Nanobody variants against a Vibrio HicB antitoxin

The target is a type II toxin-antitoxin system HicB family antitoxin from Vibrio: MKIRFPIAIERGNANEVWGVVVPELVGCYSAGDSYDDALVMAKEAIETMCEVLNEEGKDIPEPSRIDDHIDGPDWSGWLWAYVEIET

The starting binder is a nanobody, numbered sequentially along its chain: QVQLQESGGGLVQAGGSLRLSCTVSGRISIAAAMGWFRQAAGKGREFVAAMLWNFGGTYHTDSVKGRFTISKDSAKNTMYLQMNSLKPEDTAVYYCAHKRGIVRLSSPEEYVNWGQGTQVTVSS

Here is the predicted structure of the unmutated complex.
């Protein structure tokens, strides 16, 4: 089953890491050395979090949409993408 | 507006312990980090520890690892710095600070709100 989560990305500069948070998944964050690396690291972080939720017998939250967040006051200057995982 | 106030500083003997508190008023963004910095006389502000407010994760500079622990009490909107095995070189004014974002946590210029500071003095 494929699930697609929105991710928020804190832009990195030269020689700086890019940060990623997943609004629906408390405790799910990652960092990458580039935009593309941040997407890869986010996919791995989400997969790990979903495995933990399954092991604890908890439901995986229903994914939201980027439009649910992008205009909120917390996210000025952040980039957005979707990351798909296979469960 | 985020406002920060430190407390819990004081004079302590080397080897002693102290717990600093940082009370936060105002709204903290979902992707915020909180940090502790310190400034010894005649020096710049140096990174001590930081935490991601909502996403988890704590970070400590090497010289305090194993001795200092950053934590929070979400119900009280308060961040703590538990300082154990204190050394005279830990003497400084300690500041709590807030930034939006989850990276570059050791860079004081990334932080947008600062407390007034609390003095910690460790005697030999």
């Amino acid at each position: 089953m494929k699930i697609r989560f929105p991710i928020a990305i804190e832009r990195g500069n030269a020689n700086e890491v890019w940060g990623v948070v997943v609004p629906e998944l408390v405790g799910c964050y990652s960092a990458g050395d580039s935009y593309d690396d941040a997407l890869v690291m986010a996919k791995e972080a989400i997969e790990t979090m979903c495995e933990v939720l399954n092991e604890e017998g908890k439901d995986i939250p229903e994914p939201s949409r980027i439009d649910d967040h992008i205009d909120g006051p917390d996210w000025s200057g952040w980039l957005w993408a979707y990351v798909e995982i296979e469960t | 507006q985020v406002q920060l106030q430190e407390s819990g500083g004081g004079l302590v003997q080397a080897g002693g312990s102290l717990r600093l508190s940082c009370t936060v008023s105002g709204r903290i963004s979902i992707a915020a980090a909180m940090g502790w910095f310190r400034q010894a006389a005649g020096k710049g502000r140096e990174f001590v520890a930081a935490m991601l407010w909502n996403f988890g994760g704590t970070y400590h500079t090497d010289s305090v690892k194993g001795r200092f622990t950053i934590s929070k009490d979400s119900a009280k909107n308060t961040m703590y710095l538990q300082m154990n095995s204190l050394k005279p070189e830990d003497t400084a004014v300690y500041y709590c600070a807030h930034k939006r974002g989850i990276v570059r946590l050791s860079s004081p210029e990334e932080y947008v709100n600062w407390g007034q500071g609390t003095q910690v003095t460790v005697s030999s």

Every structure and every effect on binding described here is computed, not measured.

1. Q: What does Gly101→Asn in the binder's CDR3 loop do? A: Predicted affinity is much lower, so the starting design remains the baseline. Gly101 only grazes the target's Glu10 and Trp78, and with Asn the binder cannot be placed reliably. The loop may need glycine's small size or its unusual backbone freedom.

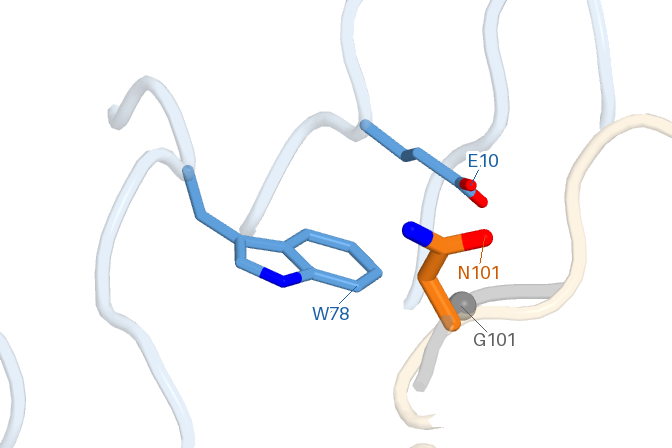
Gly101→Asn is overlaid on the baseline pose near target Glu10 and Trp78, with the old residue gray, the new side chain orange and the target's residues blue. The close-ups each come from a single predicted structure, whose polar contacts are dashed; the text counts only contacts that most of the models share.

2. Q: How does Leu52→Ser in the binder's CDR2 fare? A: Predicted binding is reduced. Leu52 rests against the target's Tyr29, whereas the Ser variant has no dependable modelled position. A short, polar side chain probably cannot supply the nonpolar surface that leucine offers the ring.

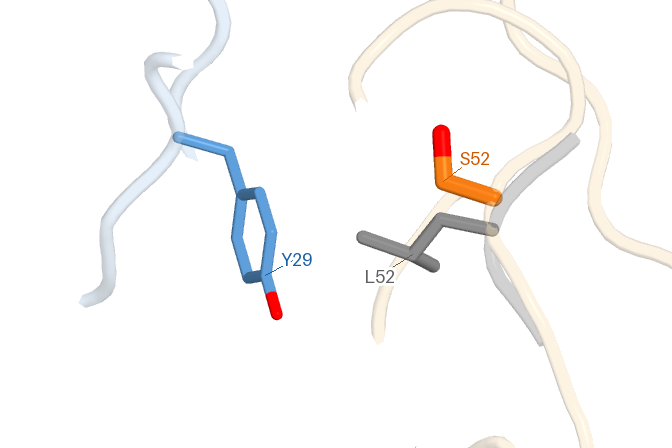
Leu52→Ser is shown beside target Tyr29.

3. Q: What follows from Ile102→Phe in the binder's CDR3? A: The modelled interface deteriorates sharply. Ile102 lies against the target's strand residues Gly19, Val20 and Val21, while its backbone hydrogen-bonds to target Glu10. With Phe the binding arrangement is uncertain, suggesting that a rigid ring fits this surface poorly.

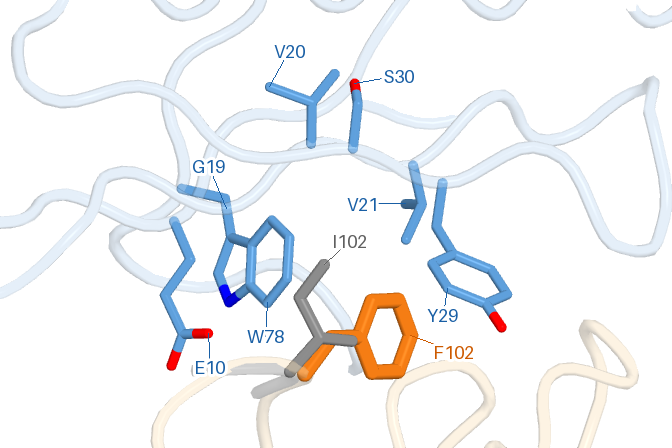
Ile102→Phe is shown among target residues including Glu10, Gly19, Val20 and Val21.

4. Q: What is the effect of Gly101→Lys in the binder? A: Predicted binding is greatly reduced. Lysine could in principle pair with the target's Glu10, which Gly101 brushes, but no trustworthy complex emerges. Any attraction seems outweighed by the cost of fitting a long side chain here.

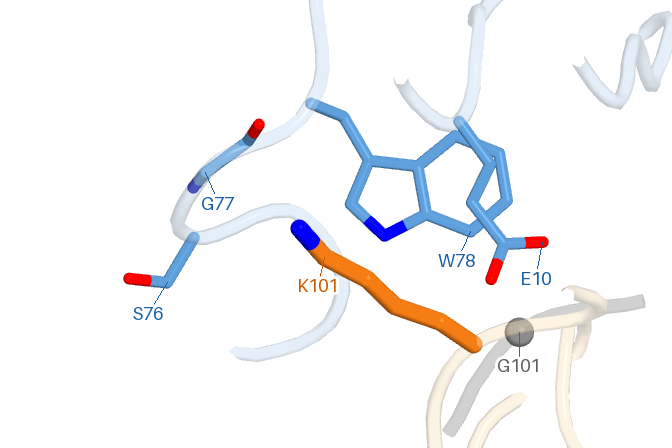
Gly101→Lys is overlaid on the baseline pose near target Glu10, Ser76, Gly77 and Trp78.

5. Q: How does Asn54→Asp in the binder's CDR2 compare with the baseline? A: Predicted binding is essentially unchanged, and Asn stays. Asn54 skims the target's Val26 and Gly27, and Asp skims only Val26, as might suit a peripheral position. Elsewhere, binder Glu110 comes near the similarly charged target Glu16, with no evident net cost.

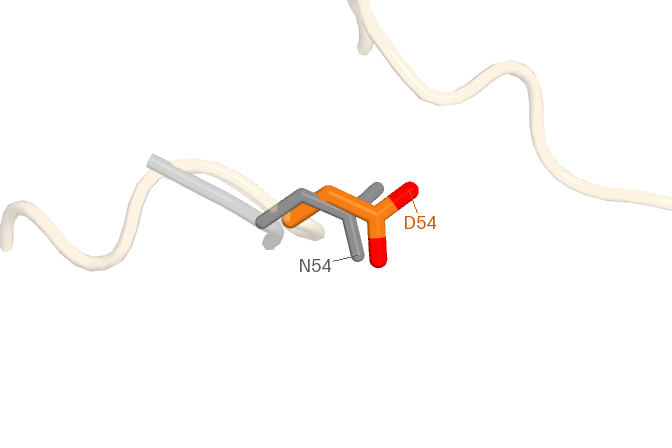
Asn54→Asp is shown with no target residue close enough to be drawn.

6. Q: What happens with Gly101→Pro in the binder? A: Predicted affinity is far lower. Glycine's light contact with target Glu10 and Trp78 gives way to an ill-defined complex. Proline both adds bulk and restricts the backbone, and either could disturb CDR3.

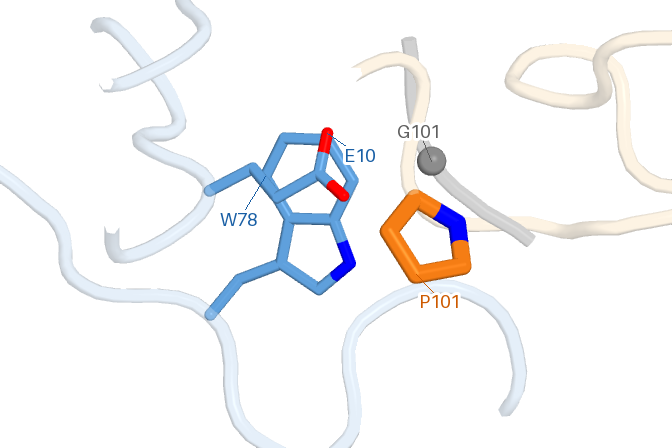
Gly101→Pro is overlaid on the baseline pose near target Glu10 and Trp78.

7. Q: What does Ile30→Val in the binder's CDR1 do? A: Predicted affinity is about the same, and the replacement is not kept. Both side chains lean on the target's Asp74 and Trp75, so isoleucine's extra carbon appears dispensable. Binder Val103 also gains contact with target Gly19.

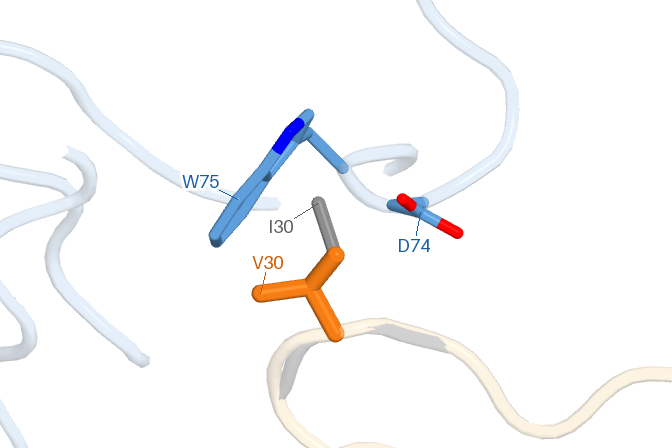
Ile30→Val is shown beside target Asp74 and Trp75.

8. Q: How does Phe55→Leu in the binder's CDR2 fare? A: Predicted affinity is higher, and this variant becomes the baseline. Leu keeps phenylalanine's contacts with target Val21 and Tyr29 but gives up Val22. In CDR3, binder Ile102 trades target Val20 for Tyr29, and binder Val103 gains target Trp18 and Gly19. The smaller side chain may let the neighboring loop settle more favorably.

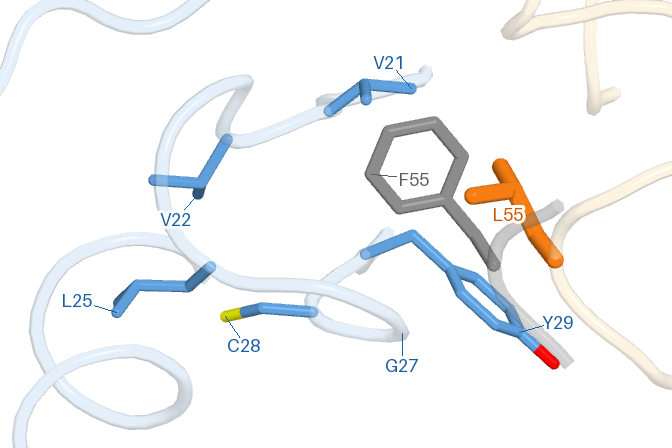
Phe55→Leu is shown among target residues including Val21, Val22 and Tyr29.

9. Q: What follows from Ile102→Tyr in the binder? A: Predicted binding is severely reduced. Ile102 nestles against target Gly19, Val21 and Tyr29 and makes a backbone hydrogen bond to Glu10, but the Tyr variant finds no convincing placement. As with Phe, the aromatic ring is probably too bulky.

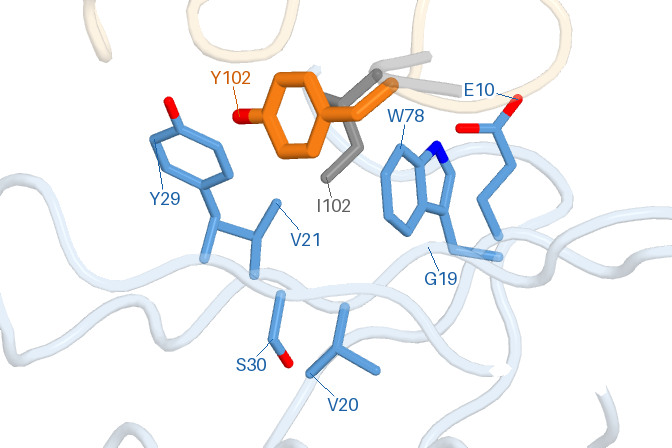
Ile102→Tyr is overlaid on the baseline pose near target residues including Glu10, Gly19, Val21 and Tyr29.

10. Q: What do the binder's Ile30→Phe in CDR1 and Arg100→Asn in CDR3 do together? A: The modelled interface improves, and both enter the baseline. Phe30 retains isoleucine's packing and backbone hydrogen bond with target Asp74 and adds the hydrophobic Val21 and Trp75. Binder Arg100 hardly reaches target Glu10 and Ser76, whereas Asn hydrogen-bonds to target Trp78 and the Asp74 backbone. Either replacement could account for the gain, since neither is tested alone.

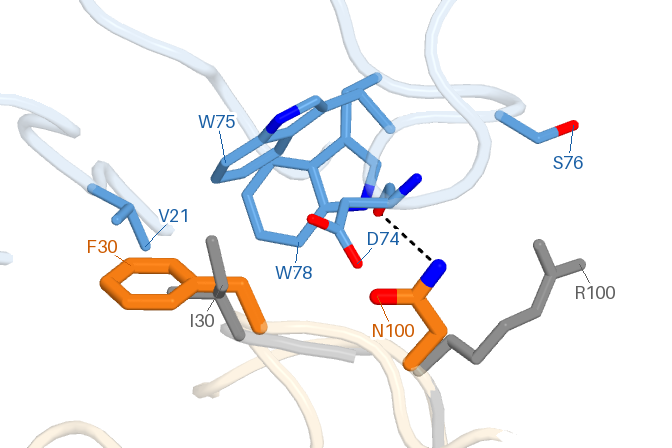
Ile30→Phe and Arg100→Asn are shown with target Val21, Asp74, Trp75, Ser76 and Trp78.

11. Q: What is the effect of Leu52→Glu in the binder? A: Predicted affinity is much lower. Leucine covers part of target Tyr29, and with Glu the complex cannot be modelled with confidence. Together with the Ser variant, this suggests that the position needs a nonpolar side chain.

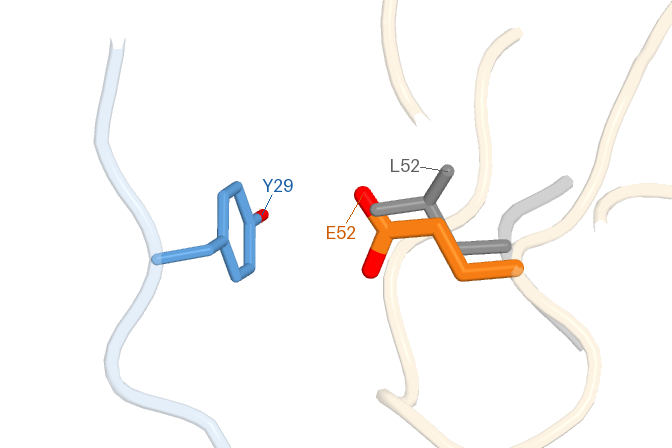
Leu52→Glu is shown beside target Tyr29.

12. Q: How do Ile28→Phe and Phe30→Lys, both in the binder's CDR1, fare together? A: Predicted binding is reduced. Ile28 has no consistent contact, and Phe there only brushes target Asp74. Binder Lys30 keeps the backbone hydrogen bond and the packing with target Asp74 and Trp75, but loses Val21. That lost hydrophobic contact is a plausible cause, although the two replacements cannot be separated.

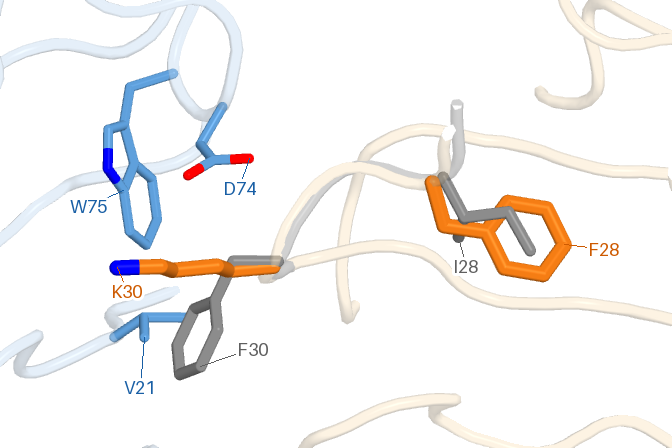
Ile28→Phe and Phe30→Lys are shown with target Val21, Asp74 and Trp75.

13. Q: What happens with Asn100→Tyr in the binder? A: The modelled interface deteriorates markedly. Asparagine's hydrogen bonds to target Trp78 and the Asp74 backbone disappear, and Tyr merely grazes target Glu10. Binder Val103 also loses target Trp18, while binder Ser29 gains a hydrogen bond to the target's Asp74 backbone. A compact polar group seems to fit here better than a large ring.

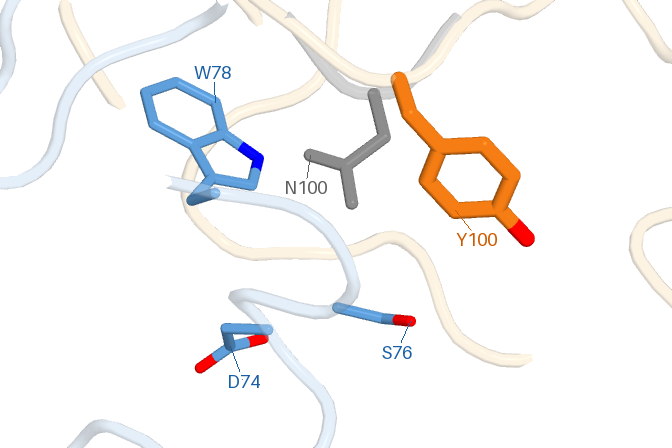
Asn100→Tyr is shown with target Asp74, Ser76 and Trp78.

14. Q: What does Leu55→Gln do in the binder? A: Predicted binding is improved, and Gln55 joins the baseline. Like Leu, it lies against target Val21 and Tyr29, but its amide adds a hydrogen bond to the target's Val26 backbone. Binder Phe30 gains target Val22, Pro23 and Val26 while ceasing to pack against Asp74. Binder Arg27 loses target Pro73, and binder Asn100 loses its bond to target Trp78. The new bond and wider hydrophobic contact apparently outweigh these losses.

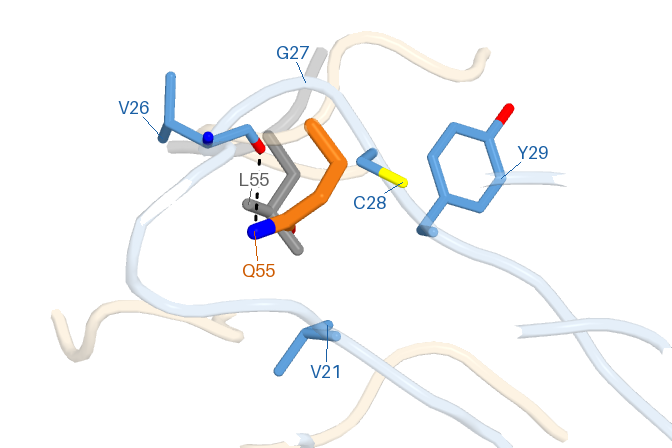
Leu55→Gln is shown with target Val21, Val26, Gly27, Cys28 and Tyr29.

15. Q: What follows from pairing Gly101→Phe with Arg104→Val in the binder's CDR3? A: Predicted affinity is far lower. Arg104 forms salt bridges with target Glu10 and Glu16 and hydrogen-bonds to the backbones of target Arg11 and Val17. Valine's side chain can do neither, and Phe adds bulk where glycine scarcely meets the target. The variant has no reliable placement, and either replacement could be responsible.

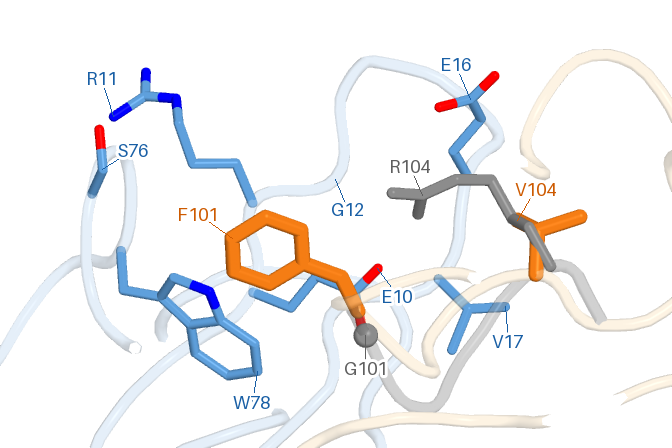
Gly101→Phe and Arg104→Val are overlaid on the baseline pose near target residues including Glu10, Arg11, Glu16, Val17 and Trp78.

16. Q: How does the binder's Ile102→Phe fare on the present baseline? A: Predicted binding is greatly reduced. Phe keeps isoleucine's backbone bond to target Glu10 and its packing with Gly19, Val20, Val21 and Tyr29, so its own contacts do not explain the result. However, binder Arg104 loses its salt bridge to target Glu10 and its bond to Arg11, and binder Gln55 switches its hydrogen bond from target Val26 to Gly27. The ring may fit only by displacing its neighbors.

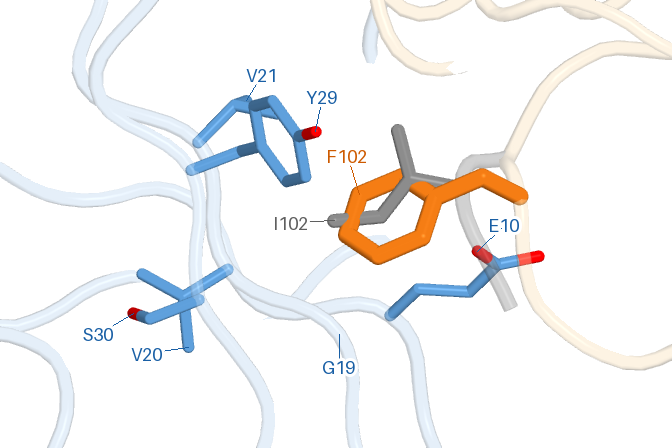
Ile102→Phe is shown with target Glu10, Gly19, Val20, Val21, Tyr29 and Ser30.

17. Q: What is the effect of Gln55→Ile in the binder? A: The modelled interface deteriorates substantially. Ile still meets target Val21 and Tyr29 but cannot make glutamine's bond to the Val26 backbone. Binder Phe30 loses target Val22, Pro23 and Val26 and returns to Asp74, while binder Arg27 and Val103 regain target Pro73 and Trp18, respectively. This near reversal suggests that Gln55 also helps to seat Phe30.

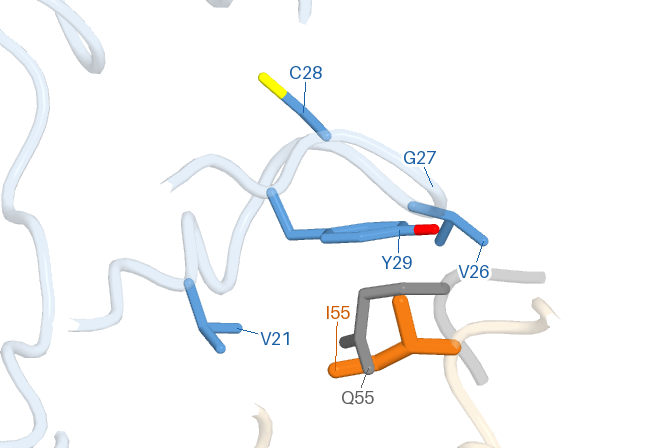
Gln55→Ile is shown with target Val21, Val26, Gly27, Cys28 and Tyr29.

18. Q: What happens with Ser29→Val in the binder's CDR1? A: Predicted binding is roughly unchanged, and Ser stays. Both side chains rest on target Asp74. Binder Gln55 and Asn100 lose their hydrogen bonds to the target backbone without a clear penalty, which cautions against crediting either bond alone for earlier gains.

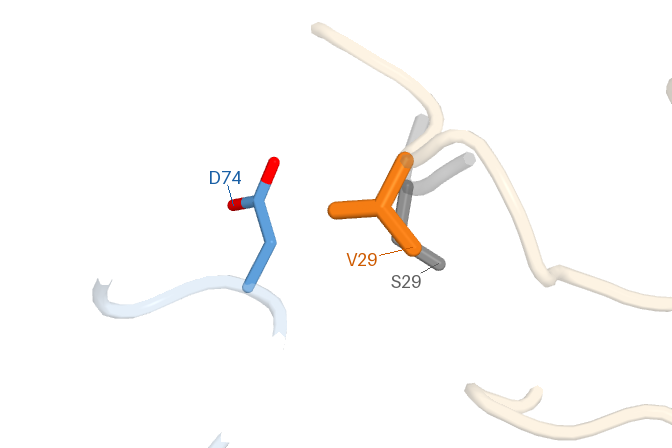
Ser29→Val is shown beside target Asp74.

The best design overall is variant 14, which carries Ile30→Phe, Phe55→Gln and Arg100→Asn and has much higher predicted affinity than the start. Its sequence is: QVQLQESGGGLVQAGGSLRLSCTVSGRISFAAAMGWFRQAAGKGREFVAAMLWNQGGTYHTDSVKGRFTISKDSAKNTMYLQMNSLKPEDTAVYYCAHKNGIVRLSSPEEYVNWGQGTQVTVSS

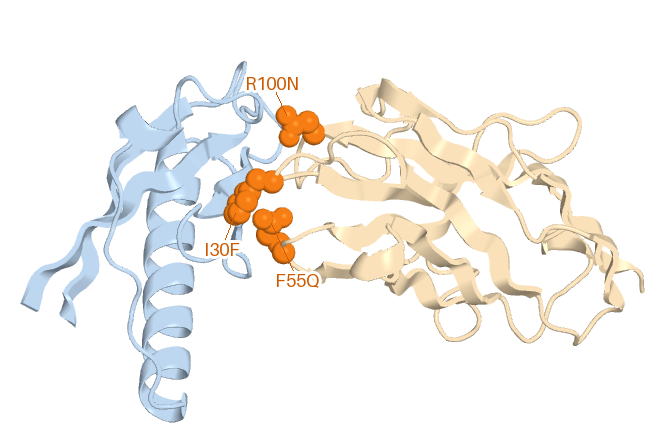
The whole final complex is shown with the target pale blue, the binder pale orange and the side chains that differ from the start as orange spheres.

The predictions favor a binder that covers the target's hydrophobic surface around Val21 and Tyr29 while meeting its acidic residues with positive charges. In CDR3, that means Gly101, a branched aliphatic Ile102, and backbone hydrogen bonds from Ile102 and Val103 to target Glu10. Binder Lys99 pairs with target Glu10, binder Arg104 with target Glu10 and Glu16, and binder Arg27 with target Asp74, although none of these charges is tested alone.

Elsewhere on the binder, the predictions favor nonpolar Leu52, a Gln55 that can both pack and hydrogen-bond, and aromatic Phe30 together with compact, polar Asn100. Positions 29 and 54 tolerate the modest replacements tried. The predictions argue against replacing Gly101, placing aromatic rings at 102 or Tyr at 100, making 52 polar or charged, and returning 55 to a purely hydrophobic side chain.